Designing a minibinder for a bacterial ubiquitin-like domain

A tyrosine sits in a loop of the target, a bacterial ubiquitin-like domain-containing protein, offering a broad aromatic ring and a hydroxyl group to any partner. Nearby lie an exposed strand edge and a helix ending in hydrophobic residues.

The target sequence is: MENKQDYDDEFIVNLTIDGSPYEEVEVKVTDPQKTIRDQIASIVAVFELPKLDNGGNPIQYLLGQFMDDGEDKILEFEDVDGREQALIDYNIQPGDHLHLISVPIAG

The starting binder, 63 residues long, is: SSSRSFYFPAGGLTIIIRVRSDNKFLDDAYELYEELKERGDEENAEIAARLIIRYIKYLYENQ

The two are predicted to dock like this:
């Protein structure tokens, strides 16, 4: 007789954090309807990632999805109508590989 | 080859960080973090989590 958990909204994805020393990080997504902007903010806060680069320029963090063709697809914060997007809107699946990308914003 | 995973809930996510096994300080610190969470002491649990993650970063940077 095994565990009878049937909570089916949680799933695990792999995460690579640009410039970090961590070898493998996984993220259990417990609220896939939370906005991508807020999900990124949570990751940035947990790892205390820098808000400014060495030149004092702000850093923008983006979330990319690794695609089979070898290109990262950026998970946009908003759709064309300005509606906030979430992981569910990009059909993220268990076992997918996400990349947290740091982009300095030219000051 | 062996590794240990540490779990840090963060709202709509739980962050899972793998670390090489056999670090007693991490085991003890994580136990304290779990006790603080169970006790409902969220402020000190957050502090403990941040210190644990900083130490994990130090370990990776110095391996």
């Amino acid at each position: 007789m095994e565990n009878k958990q049937d909570y089916d909204d949680e799933f695990i994805v792999n995460l690579t954090i640009d410039g970090s020393p961590y070898e493998e990080v996984e993220v259990k997504v417990t609220d896939p309807q939370k906005t991508i902007r807020d999900q990124i903010a949570s990751i940035v806060a947990v790892f205390e990632l820098p808000k400014l680069d060495n030149g004092g320029n702000p850093i923008q963090y983006l979330l990319g999805q690794f695609m089979d063709d070898g290109e990262d697809k950026i998970l946009e914060f908003e759709d064309v109508d300005g509606r906030e997007q979430a992981l569910i809107d990009y059909n993220i699946q268990p076992g997918d590989h996400l990349h947290l990308i740091s982009v300095p914003i030219a000051g | 080859s062996s590794s240990r995973s540490f779990y840090f809930p963060a709202g709509g996510l739980t962050i899972i960080i793998r670390v090489r096994s056999d670090n007693k300080f991490l085991d003890d610190a994580y136990e304290l973090y779990e006790e603080l969470k169970e006790r409902g002491d969220e402020e000190n649990a957050e502090i403990a989590a941040r210190l644990i993650i900083r130490y994990i970063k130090y370990l990776y940077e110095n391996q």

All structures and binding effects here are calculated, and only experiments could confirm them.

That tyrosine is the target's Y22, and the binder's second helix lies against it and its neighbor P21. The binder's second strand pairs with the target's strand at E26 and K28, while the loop just before it meets target T30 and D31. Each round mutates the binder and is compared with the current lead, initially the starting design.

Q: What does I56V do in the binder's second helix?

A: It is predicted to destabilize the complex. I56 rests against target Y22, whereas valine, a carbon shorter, only grazes it. Binder I53 gains contact with target V46, but binder I17 loses Y22 and F47. The extra carbon probably helps fill this hydrophobic junction, and the starting design stays.

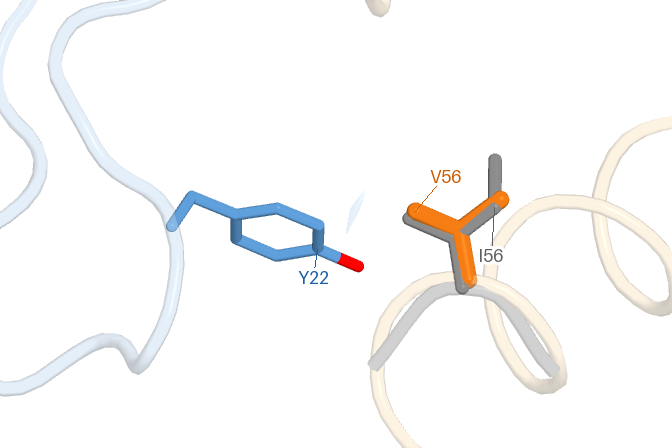
Binder I56V beside target Y22, with the old side chain gray, the new one orange and target residues blue. Throughout, dashed lines are the polar contacts of just the one model drawn; the text goes by what most predictions agree on, which may be fewer bonds.

Q: How does I56V fare together with E61R, further along that helix?

A: Predicted affinity is much lower. V56 again hardly reaches target Y22, and R61 gives up the contact E61 makes with target P21. Since the pair does worse than I56V alone, the charge reversal appears to add a cost. Neither mutation is kept.

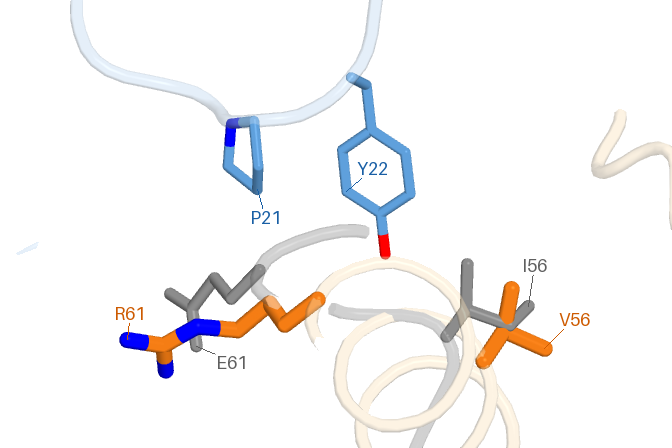
Binder E61R and I56V with target P21 and Y22.

Q: What about A10S in the first strand with I16L in the second?

A: The pair is predicted to destabilize the complex greatly and is dropped. A10 only skims the target, while S10 makes a backbone hydrogen bond to target S42. L16 retains the pairing with target E26, and binder G11 switches its hydrogen bond from target T30 to K34. This round cannot divide the blame.

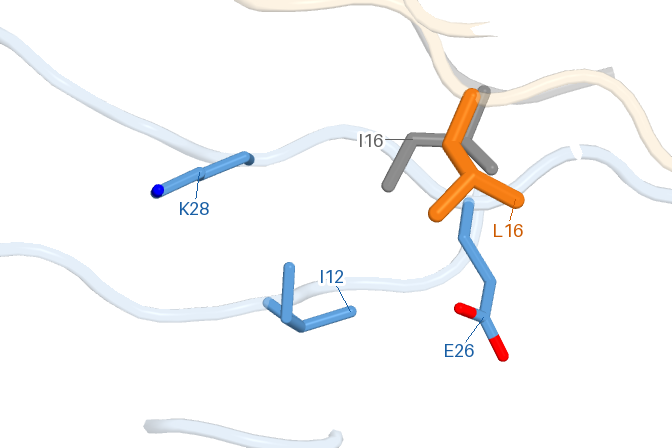
Binder I16L near target I12, E26 and K28.

Q: And I16L by itself?

A: Predicted affinity is lower, so I16 stays. Leucine still pairs with target E26 and also touches V27, but binder G11, I53 and Y60 lose contacts with target T30, Y22 and E23, respectively. Isoleucine branches next to the backbone, which favors a strand, and leucine may hold that shape less well. The milder loss suggests that A10S also hurt in the previous round.

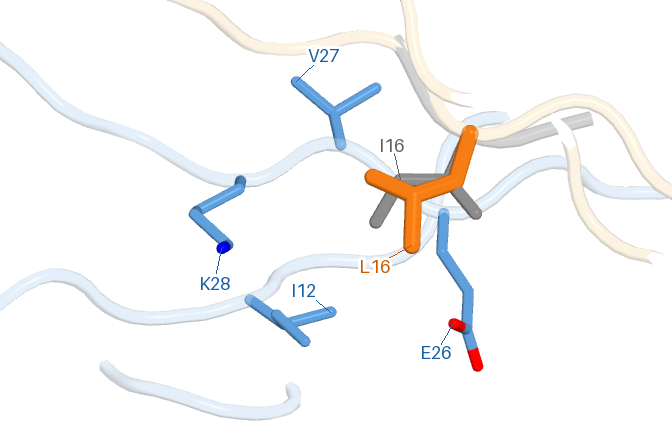
Binder I16L with target I12, E26, V27 and K28.

Q: What follows from I17H in the second strand and I53V in the second helix?

A: Predicted affinity falls sharply, and the pair is discarded. I17 originally nestles against target Y22 and F47, and the backbone of I53 hydrogen-bonds to Y22. The mutant cannot be placed reliably on the target, so its contacts are unknown. A polar ring and a smaller side chain could both spoil a greasy patch, but neither is tested alone.

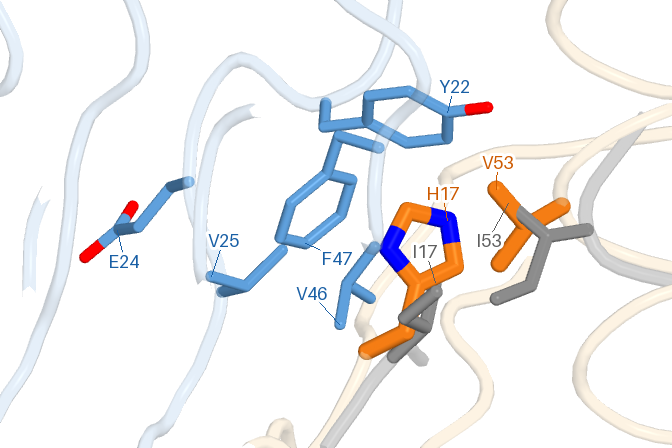
Binder I17H and I53V amid target Y22, E24, V25, V46 and F47.

Q: What happens with R18A, also in the second strand?

A: Predicted affinity is about the same. The salt bridge from R18 to target E24 disappears, and alanine offers no lasting contact in its place. Water competes well for exposed charges, so this bridge may be worth little. The current lead is unchanged.

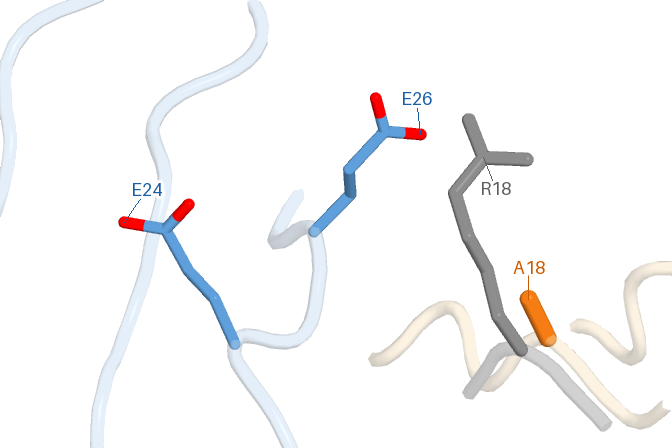
Binder R18A near target E24 and E26.

Q: How does K57N in the second helix turn out?

A: It is predicted to destabilize the complex strongly and is not adopted. Lysine lies across target P21 and Y22, whereas asparagine hydrogen-bonds to Y22 and the backbone of target F47. Binder Y60 also loses its hold on Y22 and E23. The new bonds apparently cannot replace the cover that lysine's long carbon chain gives these rings.

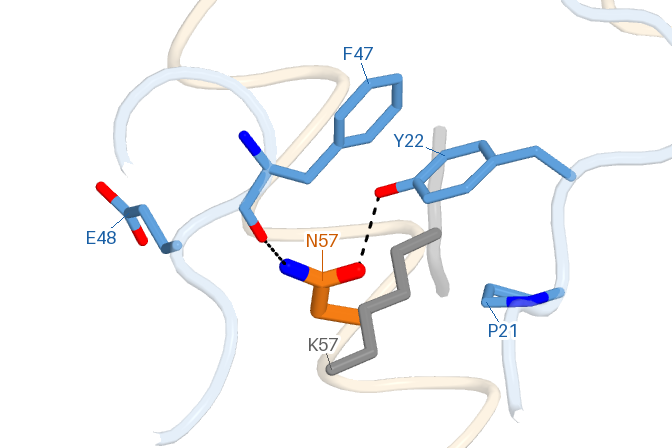
Binder K57N with target P21, Y22, F47 and E48.

Q: Back in the paired strand, what does I16H do?

A: Predicted affinity is far lower, and I16 remains. Histidine keeps the backbone pairing and adds a hydrogen bond to target E26, but binder G11 loses target T30 and binder I15 loses target V46. Like leucine, histidine lacks isoleucine's branching, which may matter more than an added polar contact.

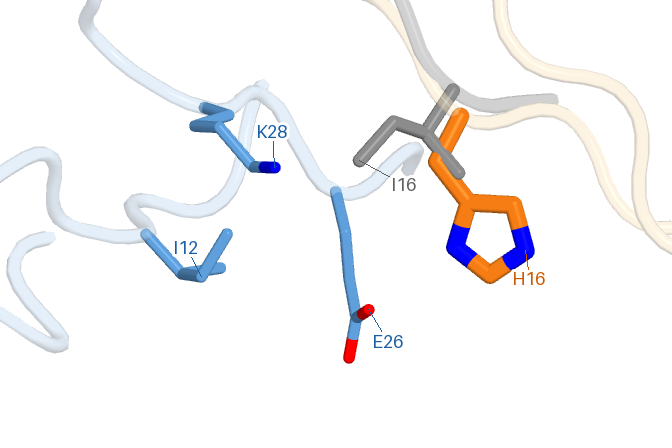
Binder I16H beside target I12, E26 and K28.

Q: What if I16A is combined with E61L?

A: A large destabilization is predicted, so both are left behind. A16 still pairs with target E26 and L61 still touches target P21, although binder G11 again loses target T30. These contacts explain little. Alanine's weak strand preference would fit the other results at position 16, but E61L may contribute.

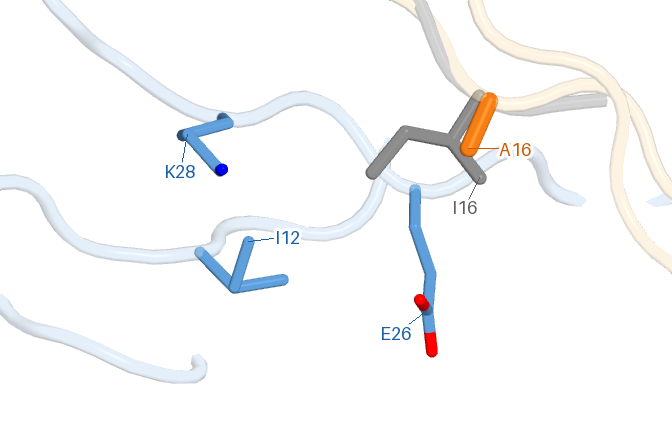
Binder I16A with target I12, E26 and K28.

Q: What comes of E61A alone?

A: Predicted stability is essentially unchanged, and the current lead stands. Alanine scarcely reaches target P21, while binder R18 gains backbone pairing with target E24. The glutamate seems dispensable, so the earlier cost of E61R probably reflects something about arginine beyond the lost P21 contact.

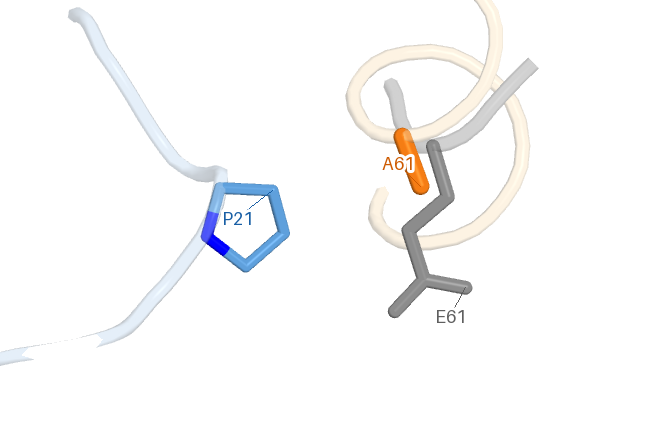
Binder E61A next to target P21.

Q: What does G12E do in the loop between the binder's strands?

A: Predicted affinity drops steeply, so glycine stays. G12 makes backbone hydrogen bonds with target T30 and D31. Glutamate touches target D31 and K34 but loses the backbone bond to D31, and binder G11 and L13 lose theirs to T30. The turn may need glycine's flexibility, and an acid beside D31 could be repelled.

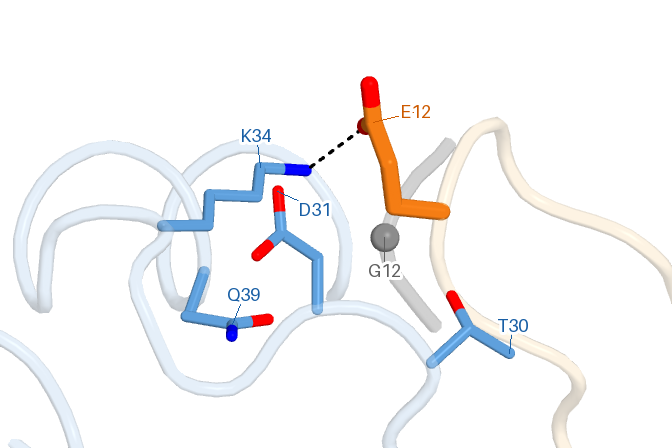
Binder G12E among target T30, D31, K34 and Q39.

Q: How does R18K compare?

A: The predicted effect on stability is negligible. Lysine preserves the salt bridge to target E24 and adds packing and backbone pairing with it. With alanine equally tolerated, position 18 seems to contribute little, and R18 is retained.

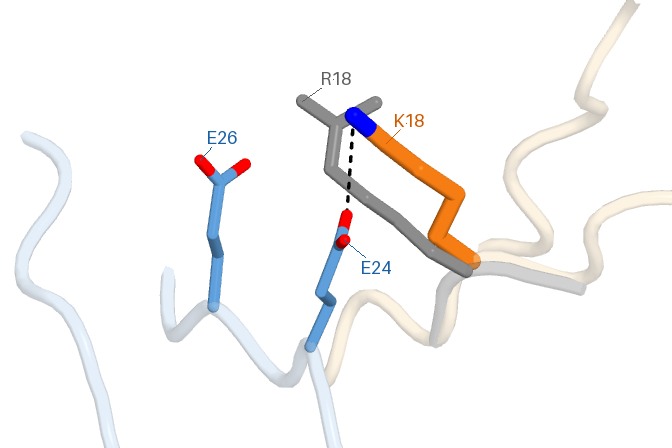
Binder R18K near target E24 and E26.

Q: What about S5Y in the first strand with A49R in the second helix?

A: Together they are predicted to stabilize the complex, and both enter the current lead. Position 5 has no lasting target contact before or after. Unlike alanine, R49 reaches the target, hydrogen-bonding to the backbone of V46, although binder I17 and I53 lose contacts with target Y22. Arginine suits the free carbonyls at a helix end, but an indirect benefit from Y5 cannot be excluded.

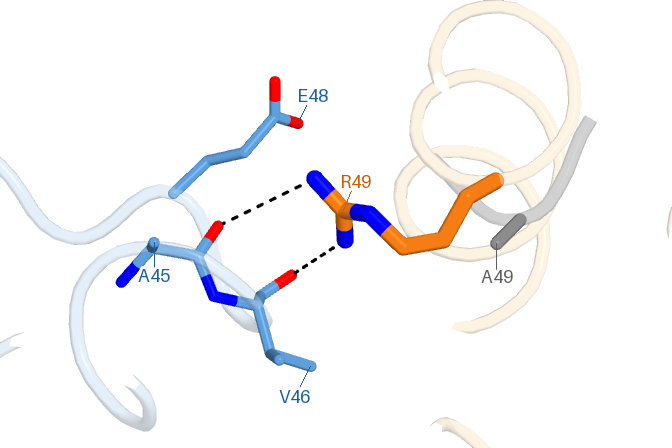
Binder A49R with target A45, V46 and E48.

Q: What does E35K do in the binder's first helix?

A: Predicted affinity hardly moves. Neither glutamate nor lysine engages the target here, which probably explains why reversing the charge matters so little. The mutation is not carried forward.

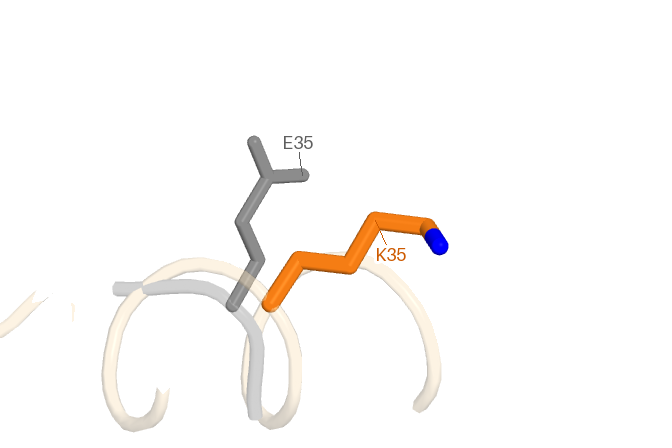
Binder E35K, with no target residue close enough to draw.

Q: What is the effect of G11P in the loop between the strands?

A: Predicted affinity is higher, and P11 joins Y5 and R49 in the current lead. The backbone hydrogen bond at this position moves from target T30 to S42, which binder A10 releases. Binder L13 trades contact with target V29 for S42. Proline's ring restricts the backbone and may preset the turn in a shape that fits.

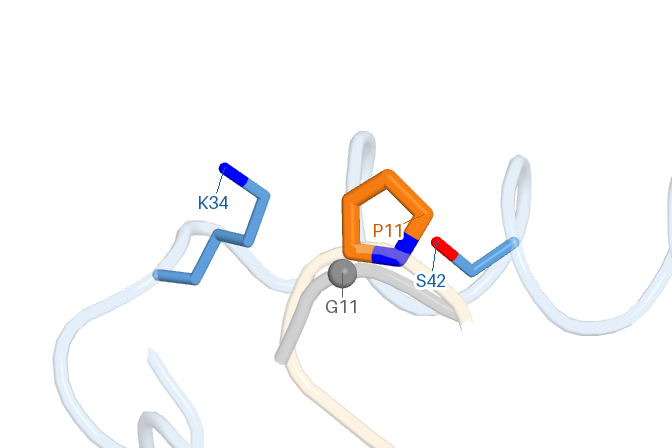
Binder G11P near target K34 and S42.

Q: And E43K in the second helix?

A: The complex is predicted to be about as stable as before. Neither side chain holds on to the target, and although binder R49 loses its packing against target V46, that seems to cost little. The binder keeps E43.

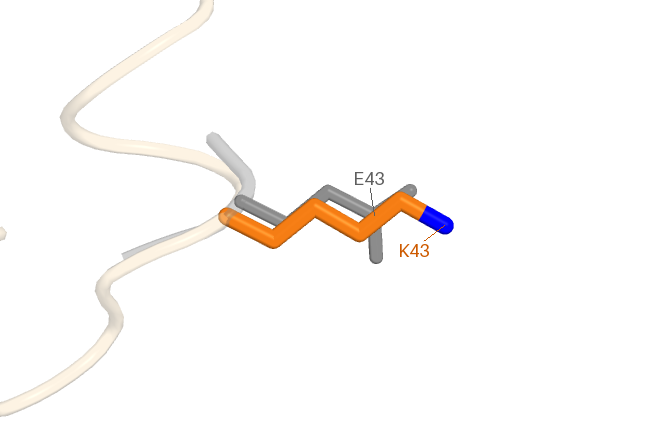
Binder E43K, with no target residue near enough to show.

Q: What happens when F8L in the first strand accompanies R18K?

A: Predicted affinity is much lower, and neither is kept. In the current lead F8 leans on target V46, which leucine only brushes, and binder R49 loses its packing there too. Position 18 now has no stable target contact with either side chain. Since R18K was neutral in an earlier lead, losing the aromatic ring is the likelier cause.

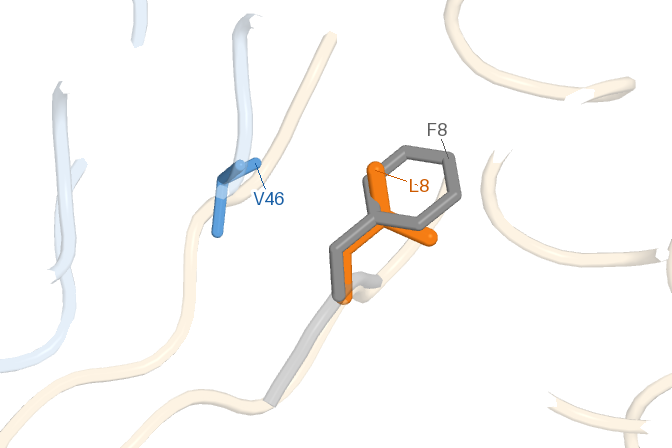
Binder F8L beside target V46.

Q: How does F8L fare with Y60V in the second helix?

A: This pair is predicted to destabilize the complex severely and is set aside. L8 loses target V46, and V60 keeps target P21 and Y22 but no longer reaches E23. Binder R49 lets go of V46, and binder R50 loses its salt bridge to target E48. F8L is again suspect, though the share of Y60V is unresolved.

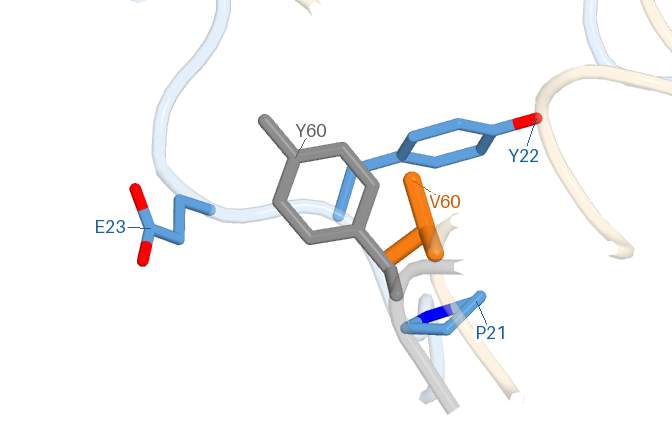
Binder Y60V with target P21, Y22 and E23.

The best design overall carries S5Y, G11P and A49R. Its predicted affinity is higher than that of the start, and its interface is modelled with confidence.

Its sequence is: SSSRYFYFPAPGLTIIIRVRSDNKFLDDAYELYEELKERGDEENAEIARRLIIRYIKYLYENQ

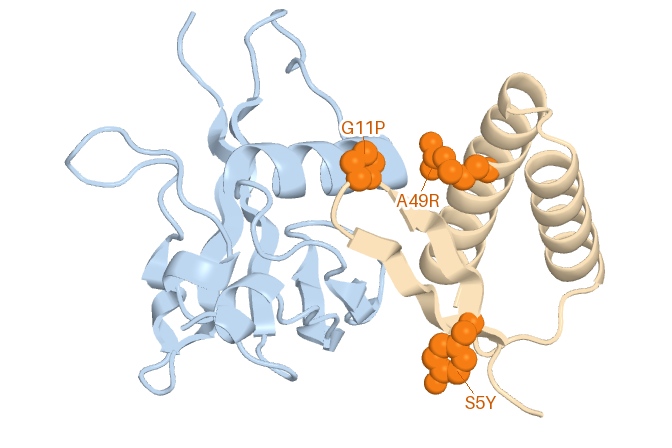
The final complex, with the target pale blue, the binder pale orange and side chains that differ from the start as orange spheres.

The predictions favor a binder that pairs a strand with target E26 and K28 through T14 and I16, with isoleucine preferred at 16 over every replacement tried. The preceding turn does best with proline at 11 and glycine at 12. Hydrophobic L13, I15, I17 and I53 cover the patch formed by target V27, I43, V46 and F47, and an aromatic F8 appears to help at V46.

Around target P21 and Y22, the models favor ample nonpolar surface, supplied by binder I56, the long chain of K57 and the ring of Y60. Binder R49 reaches the backbone of target V46, though its predicted benefit is seen only together with Y5, and R50 and R54 complement target E48. Binder positions 18, 35 and 43 tolerate the changes tried, and 61 accepts alanine. The predictions argue against shortening the side chains around target Y22 and V46, putting an acid at binder position 12, or giving up hydrophobic packing for an extra hydrogen bond.